Interviewer: The target is a Paenarthrobacter response regulator transcription factor: MSSPAVGGSAAIGHRAVVIEDDADIALLITIIMESMGYVVRTAQTGPAGIRAVQAVKPAVITTDLGLPGMTGLDVIAAIREYSDAPILVVSANHDPAAVELALRAGASGFLPKPFRPQALRSHVAGLDRGVMTSAQGEA

The starting binder is a nanobody, numbered sequentially along its chain: EVKLVESGGGLVQPGGSLRLSCAASGSITRFLIMGWYRQTPGKQRDLVADIWPNGLTDYGDSVKGRFTISRDNTKNTVYLQMNSLKPEDTAVYYCYGFDLRAEEYWGQGTQVTVSS

Co-folded model of the target and the binder:
Amino acid sequence: MSSPAVGGSAAIGHRAVVIEDDADIALLITIIMESMGYVVRTAQTGPAGIRAVQAVKPAVITTDLGLPGMTGLDVIAAIREYSDAPILVVSANHDPAAVELALRAGASGFLPKPFRPQALRSHVAGLDRGVMTSAQGEA
Amino acid sequence: EVKLVESGGGLVQPGGSLRLSCAASGSITRFLIMGWYRQTPGKQRDLVADIWPNGLTDYGDSVKGRFTISRDNTKNTVYLQMNSLKPEDTAVYYCYGFDLRAEEYWGQGTQVTVSS
């Protein structure tokens, strides 16, 4: 007789941290990433997100730029002090200057809001496999 | 079983208006994204409009300013108001939904024909 796998590496998916202050958008991002096999921790503020990244040591991070009290650029910089994990910026502000600043701060990619679910899946899959570090990288 | 059922399609003259509706029937689910796509023969489905849970909307470039998407979350219903219709808007229009389980749902499509 066999038991279903419980605990261990078979039950643990890739860990992700989602930093997003809008609860409905955080839920949308979370369910998409969970459908890809991620175990997701959400954070609604920059400081909470930074603490979550330290605690979880995720394989991938998403962050909004327009967080209350602390900009997403500051969040990226803080995370880069100790982590090389891919950071996908997910933001309604997709002015080329904002994209450039995010990439210089250490973001690995940029996905404008609103997005189709498959676009998020594609960006996350590409970053978790280490294919691209920015939207401006050359093919 | 959840079904998306479109209504409101038909034949209209250039410059006219139509209002599409799409309602979910069957099992109750919560859609996070609802929207409309369209397809002409031999081409891929193109985004017409979608609407997010927070009310954020996106529109295909060729319909901006002419089409308006809205939703009634209490009825799991999405609407597309199509004004200033052009012959190039002729297509089959499909309702789209993306639910809490990350499942995609498509309606059967409704024909919109814009012709003199």

What is the site like?

Designer: The target offers a hydrophobic helical patch of Ile25, Leu27, Leu28, Ile31, Ile32 and Pro117. Nearby are its acidic Asp22 and Asp24, and a loop carrying Pro114 and Arg116. All structures and binding changes here are computed predictions, not measurements.

Interviewer: Can a binder with Asn54→Lys, Phe98→Trp and Ala102→Met out-bind the start?

Designer: No, it is predicted to fall far short, with no reliable pose. Binder Phe98 originally rests against target Leu28, Ile31, Ile32 and Pro117. Tryptophan may be too bulky there, but the substitutions cannot be separated.

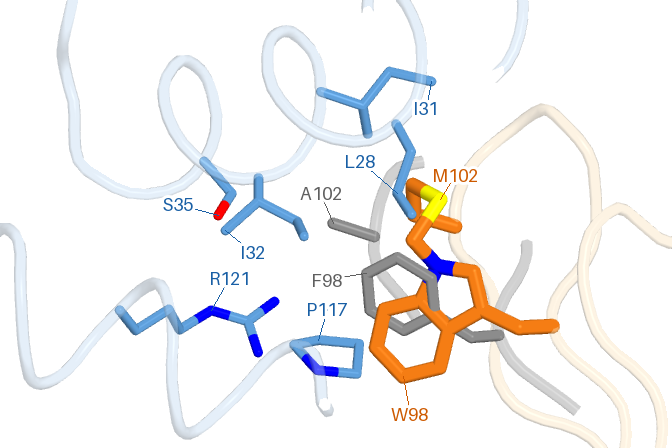
Phe98→Trp and Ala102→Met near target Leu28, Ile31 and Pro117, with old side chains gray, new ones orange and target residues blue. Each close-up shows one of several predicted models, with close polar atoms joined by dashes; the description keeps to bonds found in a majority of the models.

Interviewer: Do Leu32→Pro, Pro53→Val and Ala102→Glu weaken the interaction?

Designer: Yes, severely in the prediction, and the placement becomes uncertain. Binder Leu32 had covered target Leu27, Leu28 and Ile31, while binder Pro53 met target Asp24. Adding one proline and removing another could reshape CDR1 and CDR2.

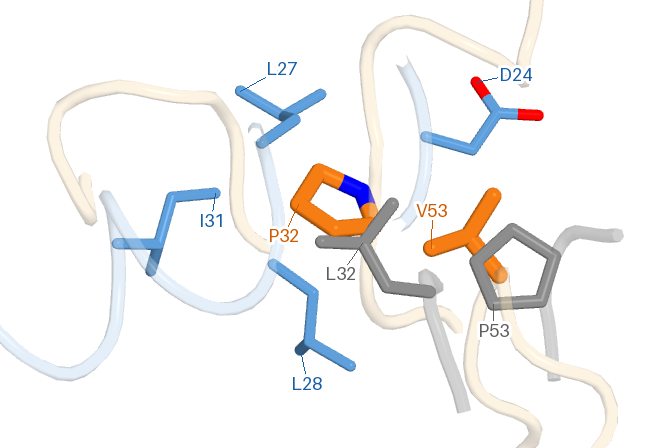
Leu32→Pro and Pro53→Val beside target Asp24, Leu27, Leu28 and Ile31.

Interviewer: With Asn54→Thr, Leu56→Ile and Leu100→Met, would the complex be more or less stable?

Designer: Much less stable, as modelled, with no convincing pose. Binder Asn54 had met target Ile25, and binder Leu56 target Lys113 and Pro114. Branching close to the backbone might strain CDR2.

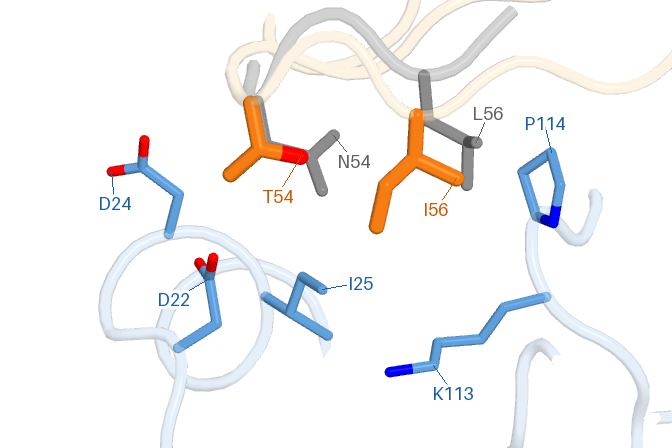
Leu56→Ile and Asn54→Thr near target Ile25, Lys113 and Pro114.

Interviewer: Can Leu100→Met with Arg101→Ser beat the start?

Designer: Yes, predicted binding improves, making this the incumbent. Binder Met100 keeps leucine's contact with target Leu27, and binder Ser101 grazes target Ile31, where arginine had no stable partner. Some neighboring packing is lost, so the contacts don't explain the gain.

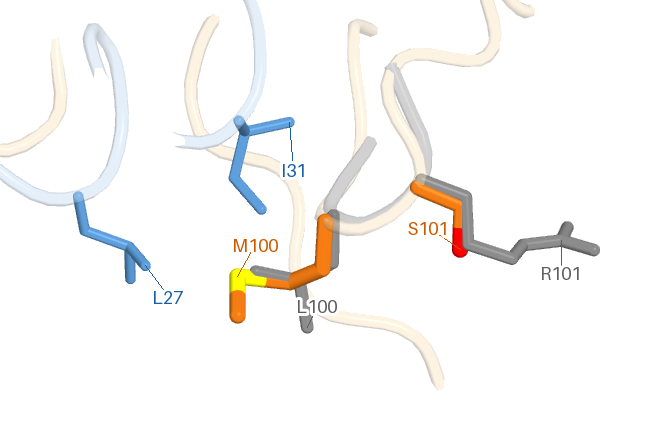
Leu100→Met and Arg101→Ser beside target Leu27 and Ile31.

Interviewer: Does Met100→Tyr weaken the interaction?

Designer: Yes, the predicted loss is large, and no dependable pose emerges. Flexible methionine lay against target Leu27, and a rigid ring may not fit in this design's arrangement.

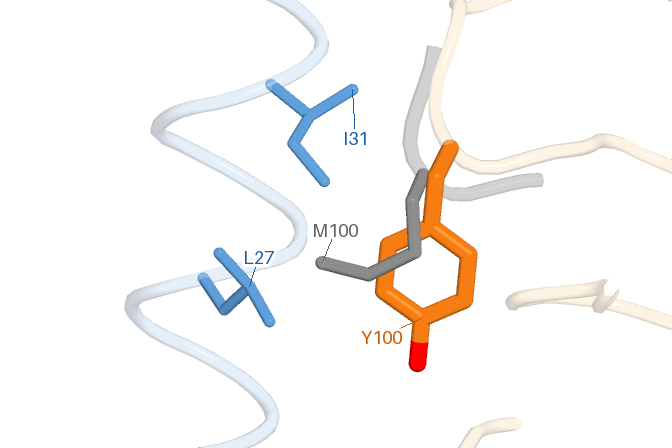
Met100→Tyr beside target Leu27 and Ile31.

Interviewer: How would Thr57→Ile affect the complex's stability?

Designer: It is expected to be about equally stable, so the incumbent stays. Either side chain only brushes target Pro114, leaving little for extra hydrophobicity to act on.

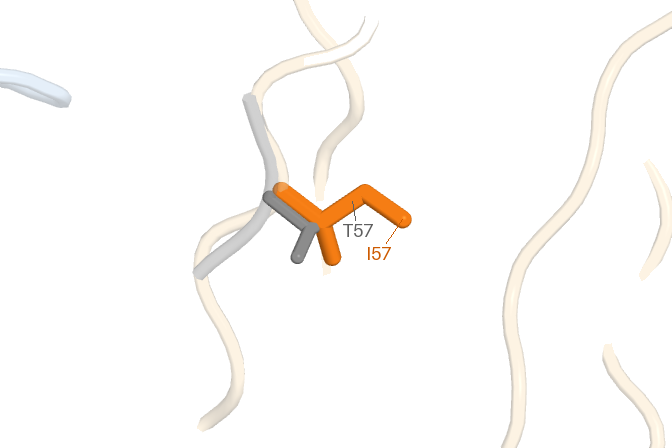
Thr57→Ile, with no target residue close enough to draw.

Interviewer: Can Leu56→Phe with Asp99→Ile out-bind the incumbent?

Designer: No, it falls far short in the prediction, without a settled pose. Binder Leu56 only skimmed target Lys113 and Pro114, and binder Asp99 target Ile31. Such light contacts don't explain the loss.

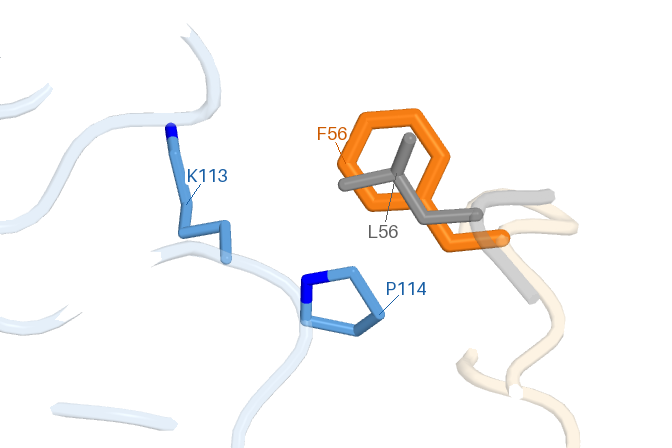
Leu56→Phe near target Lys113 and Pro114.

Interviewer: Does Leu56→Arg weaken the interaction?

Designer: No, the predicted interaction tightens, and this becomes the incumbent. Binder Arg56 forms salt bridges with target Asp22 and Asp24 and lies against target Ile25, so its reach and positive charge probably suit this acidic edge. The pose shifts: binder Asn54 gains a hydrogen bond to target Asp24 and binder Leu47 meets target Pro114, while binder Arg30 loses its bridge to Asp24 and CDR1 gives up some packing.

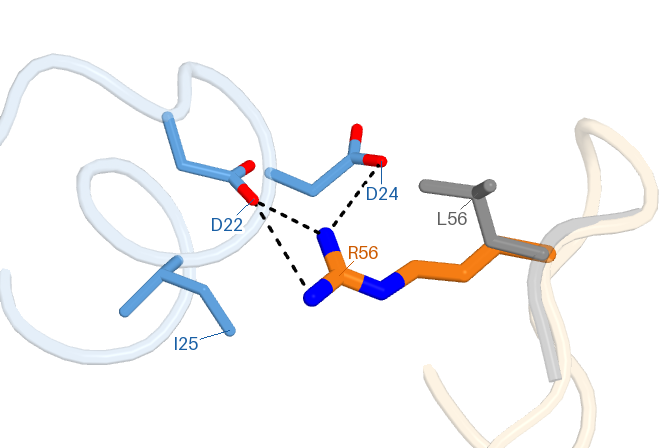
Leu56→Arg with target Asp22, Asp24 and Ile25, the old binder laid onto the new pose.

Interviewer: Would Ala102→Pro with Glu104→Lys make the complex more or less stable?

Designer: Far less stable, by prediction, with no trustworthy placement. Binder Glu104 had a salt bridge with target Arg116, which lysine would probably repel. Proline might also distort CDR3.

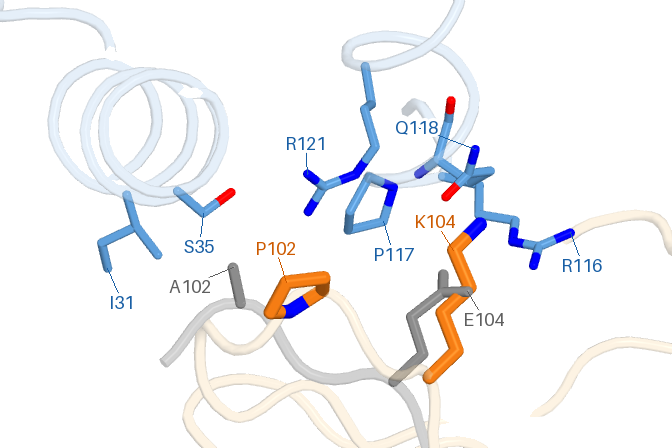
Ala102→Pro and Glu104→Lys near target Ile31, Arg116 and Arg121, the variant laid onto the earlier pose.

Interviewer: Can Trp52→Tyr, Tyr59→Arg and Tyr96→Leu together out-bind the incumbent?

Designer: No, predicted binding is weaker. Binder Tyr52 keeps tryptophan's contacts with target Asp24, Ile25 and Leu28, and position 59 stays peripheral. But binder Leu96 loses hold of target Pro117, and binder Arg56 loses its salt bridges, which may outweigh new packing elsewhere.

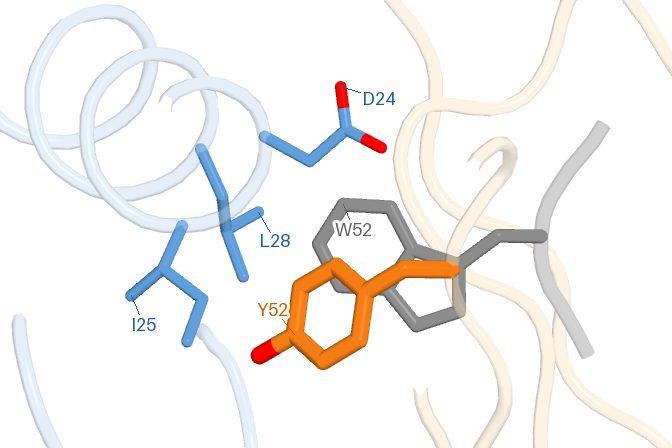
Trp52→Tyr against target Asp24, Ile25 and Leu28.

Interviewer: Do Asn54→Ser, Asp99→Ser and Met100→Tyr weaken the interaction?

Designer: No, it is predicted to tighten, and all three enter the incumbent. Binder Ser54 preserves the hydrogen bond to target Asp24, though binder Arg56 loses its bridge there. Binder Ser99 still grazes target Ile31, and binder Tyr100 lightly touches Leu27 and Ile31, where methionine had pressed against Ile31. These contacts don't account for the gain. Tyrosine was costly earlier, so its effect seems to depend on the pose or its neighbors.

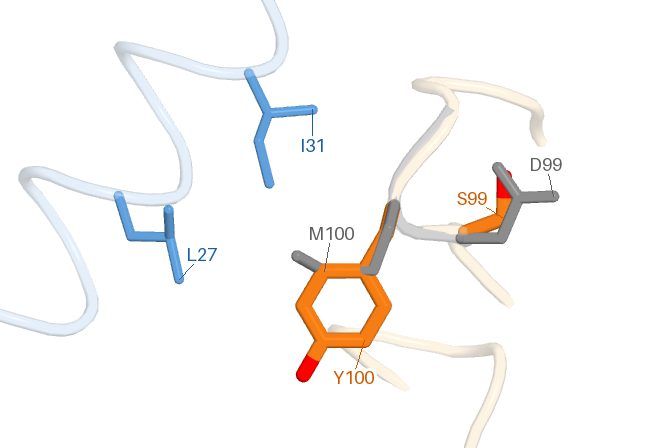
Met100→Tyr and Asp99→Ser near target Leu27 and Ile31.

Interviewer: With Ser54→Asn, Tyr59→Ile and Tyr100→Asp, is the complex more or less stable?

Designer: Much less stable, as computed. Binder Asn54 retains the hydrogen bond to target Asp24, while binder Ile59 slips away from target Pro114 and binder Asp100 from target Leu27. A charge beside the hydrophobic patch is one plausible cost.

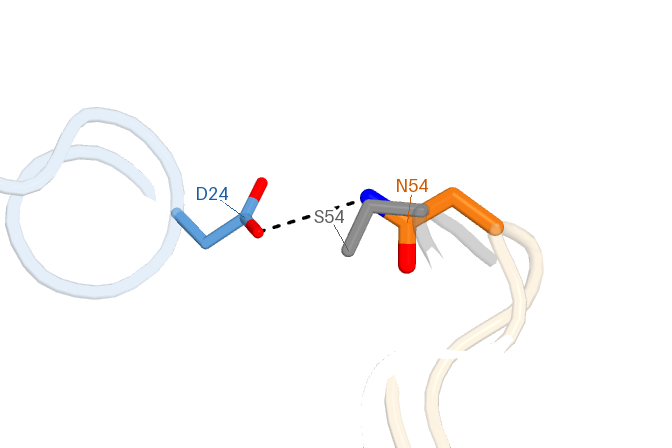
Ser54→Asn beside target Asp24.

Interviewer: Can the Ala102→Leu variant out-bind the incumbent?

Designer: No, it is predicted to trail badly. Alanine lightly touched target Ile31, Ser35 and Arg121, whereas leucine packs against Ile31. Closer contact evidently need not help, perhaps because space here is tight.

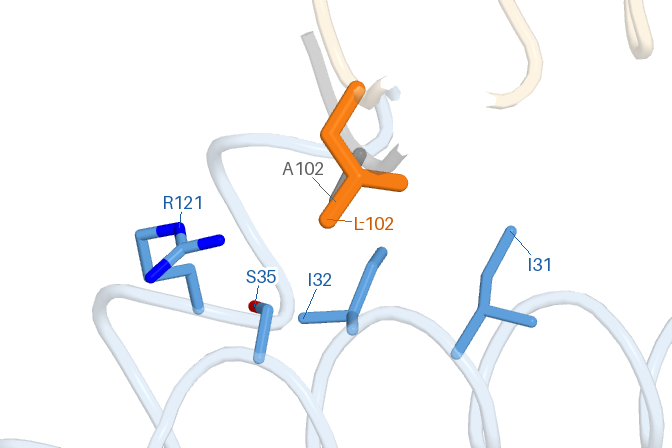
Ala102→Leu near target Ile31, Ile32, Ser35 and Arg121.

Interviewer: Do Tyr96→Phe, Phe98→Ile and Tyr100→Ile weaken the interaction?

Designer: Yes, the modelled weakening is large. Binder Ile98 keeps target Pro117 but loses Leu28, Ile31 and Ile32. Binder Phe96 lets go of Pro117, and binder Ile100 only grazes Ile31. The hydrophobic patch is probably left poorly filled.

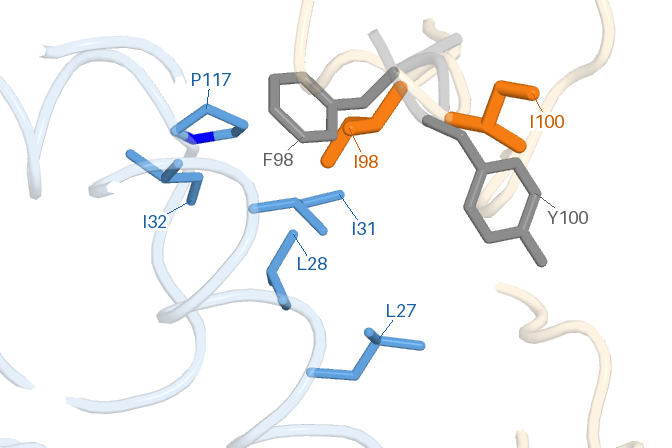
Phe98→Ile and Tyr100→Ile near target Leu28, Ile31, Ile32 and Pro117.

Interviewer: Would Ser99→Leu make the complex more or less stable?

Designer: About equally stable in the prediction, so serine stays. It only brushed target Ile31, and leucine finds no lasting contact to bury its surface.

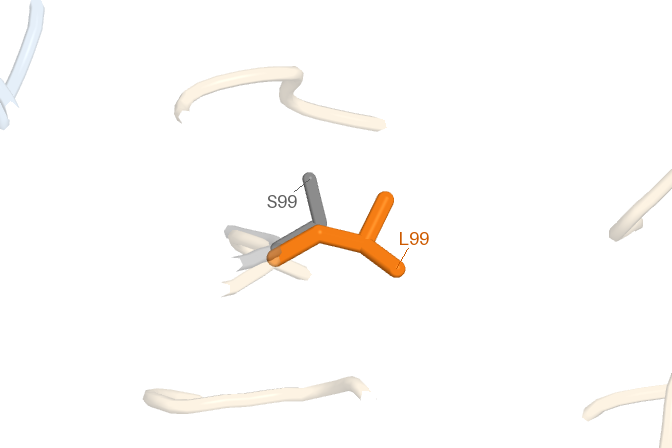
Ser99→Leu, with no target residue near enough to draw.

Interviewer: Can Tyr59→His, Tyr96→Asn and Phe98→Leu beat the incumbent?

Designer: No, predicted binding is far weaker. Binder Leu98 holds only target Pro117, binder Asn96 trades Pro117 for a faint touch on target Arg116, and binder His59 leaves target Pro114. A new hydrogen bond from binder Tyr37 to Arg116 apparently cannot replace the aromatic packing.

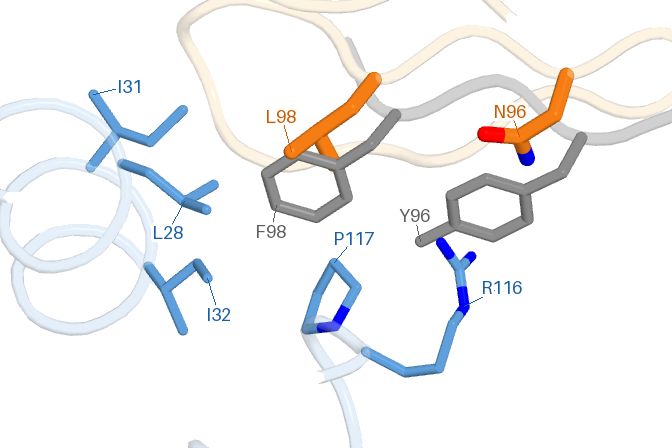
Phe98→Leu and Tyr96→Asn near target Leu28, Ile31, Arg116 and Pro117.

Interviewer: Do Ile33→Trp and Trp52→Asn weaken the interaction?

Designer: Yes, sharply by prediction, leaving no credible pose. Both binder residues had met target Leu28, with Trp52 also covering Asp24 and Ile25. Asparagine probably leaves a gap, while the new tryptophan may crowd the site.

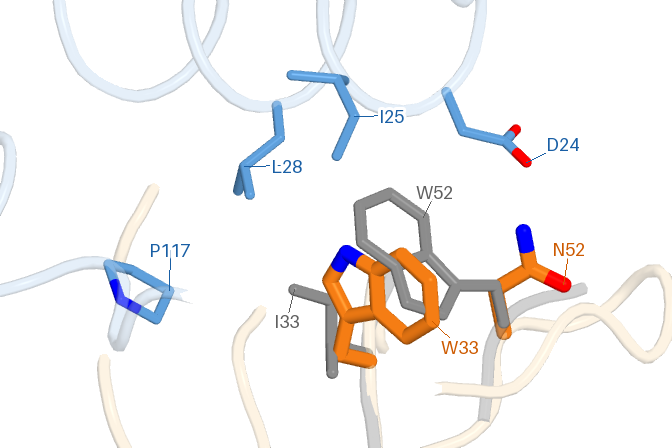
Trp52→Asn and Ile33→Trp near target Asp24, Ile25 and Leu28, the variant laid onto the earlier pose.

Interviewer: With Asp58→Ser, Tyr96→His and Phe98→Leu, is the complex more or less stable?

Designer: It is expected to be far less stable. Binder Ser58 loses target Pro114, binder His96 loses target Pro117, and binder Leu98 again misses target Leu28, Ile31 and Ile32. That recurring gap suggests phenylalanine matters, though it is never replaced alone.

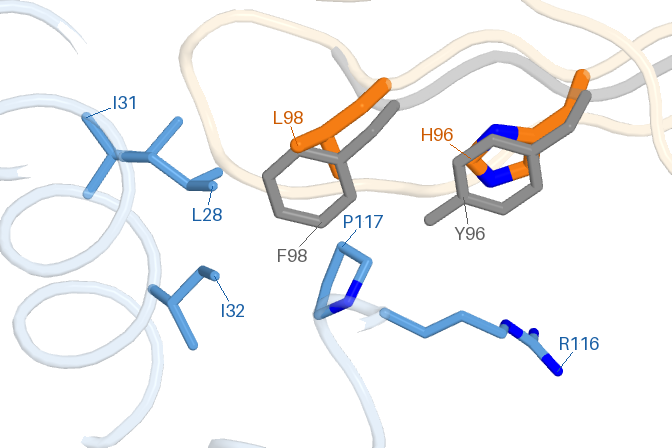
Phe98→Leu and Tyr96→His near target Leu28, Ile31, Ile32 and Pro117.

Interviewer: Which design is best overall?

Designer: The one carrying Asn54→Ser, Leu56→Arg, Asp99→Ser, Leu100→Tyr and Arg101→Ser. It is predicted to bind far better than the start, with a confidently modelled interface: EVKLVESGGGLVQPGGSLRLSCAASGSITRFLIMGWYRQTPGKQRDLVADIWPSGRTDYGDSVKGRFTISRDNTKNTVYLQMNSLKPEDTAVYYCYGFSYSAEEYWGQGTQVTVSS

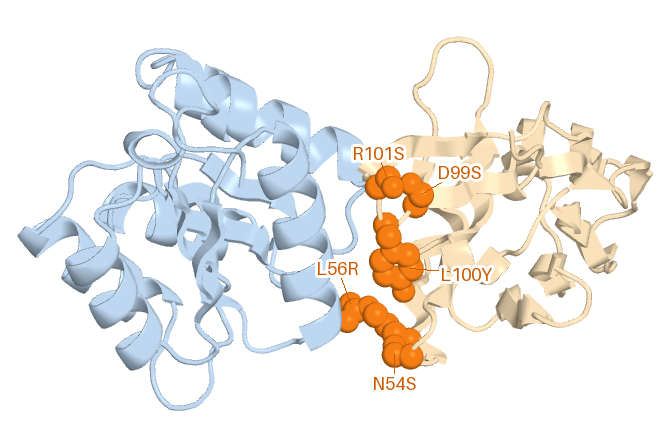
The whole final complex, target pale blue and binder pale orange, with side chains that differ from the start as orange spheres.

Interviewer: What does this target want from a binder?

Designer: The predictions favor aromatic cover for its hydrophobic patch: binder Phe98 across target Leu28, Ile31, Ile32 and Pro117, binder Trp52 over Ile25 and Leu28, and binder Tyr96 on Pro117. The binder's aliphatic Leu32 and Ile33 add packing on target Leu28, and its Leu47 and Asp58 meet target Pro114.

At the edges they favor polar complements: binder Arg56 for target Asp22, a hydrogen-bonding side chain at binder 54 for target Asp24, and binder Glu104 for target Arg116, which the framework's Tyr37 and Trp106 also contact. Of these, only Arg56 is supported by a lone substitution.

They argue against enlarging binder Ala102 and, less directly, against replacing those key aromatics, reversing the charge at 104 or adding prolines to the loops. Extra hydrophobic bulk at binder 57 or 99 alone brings no predicted gain, and the choice at 100 depends on its surroundings.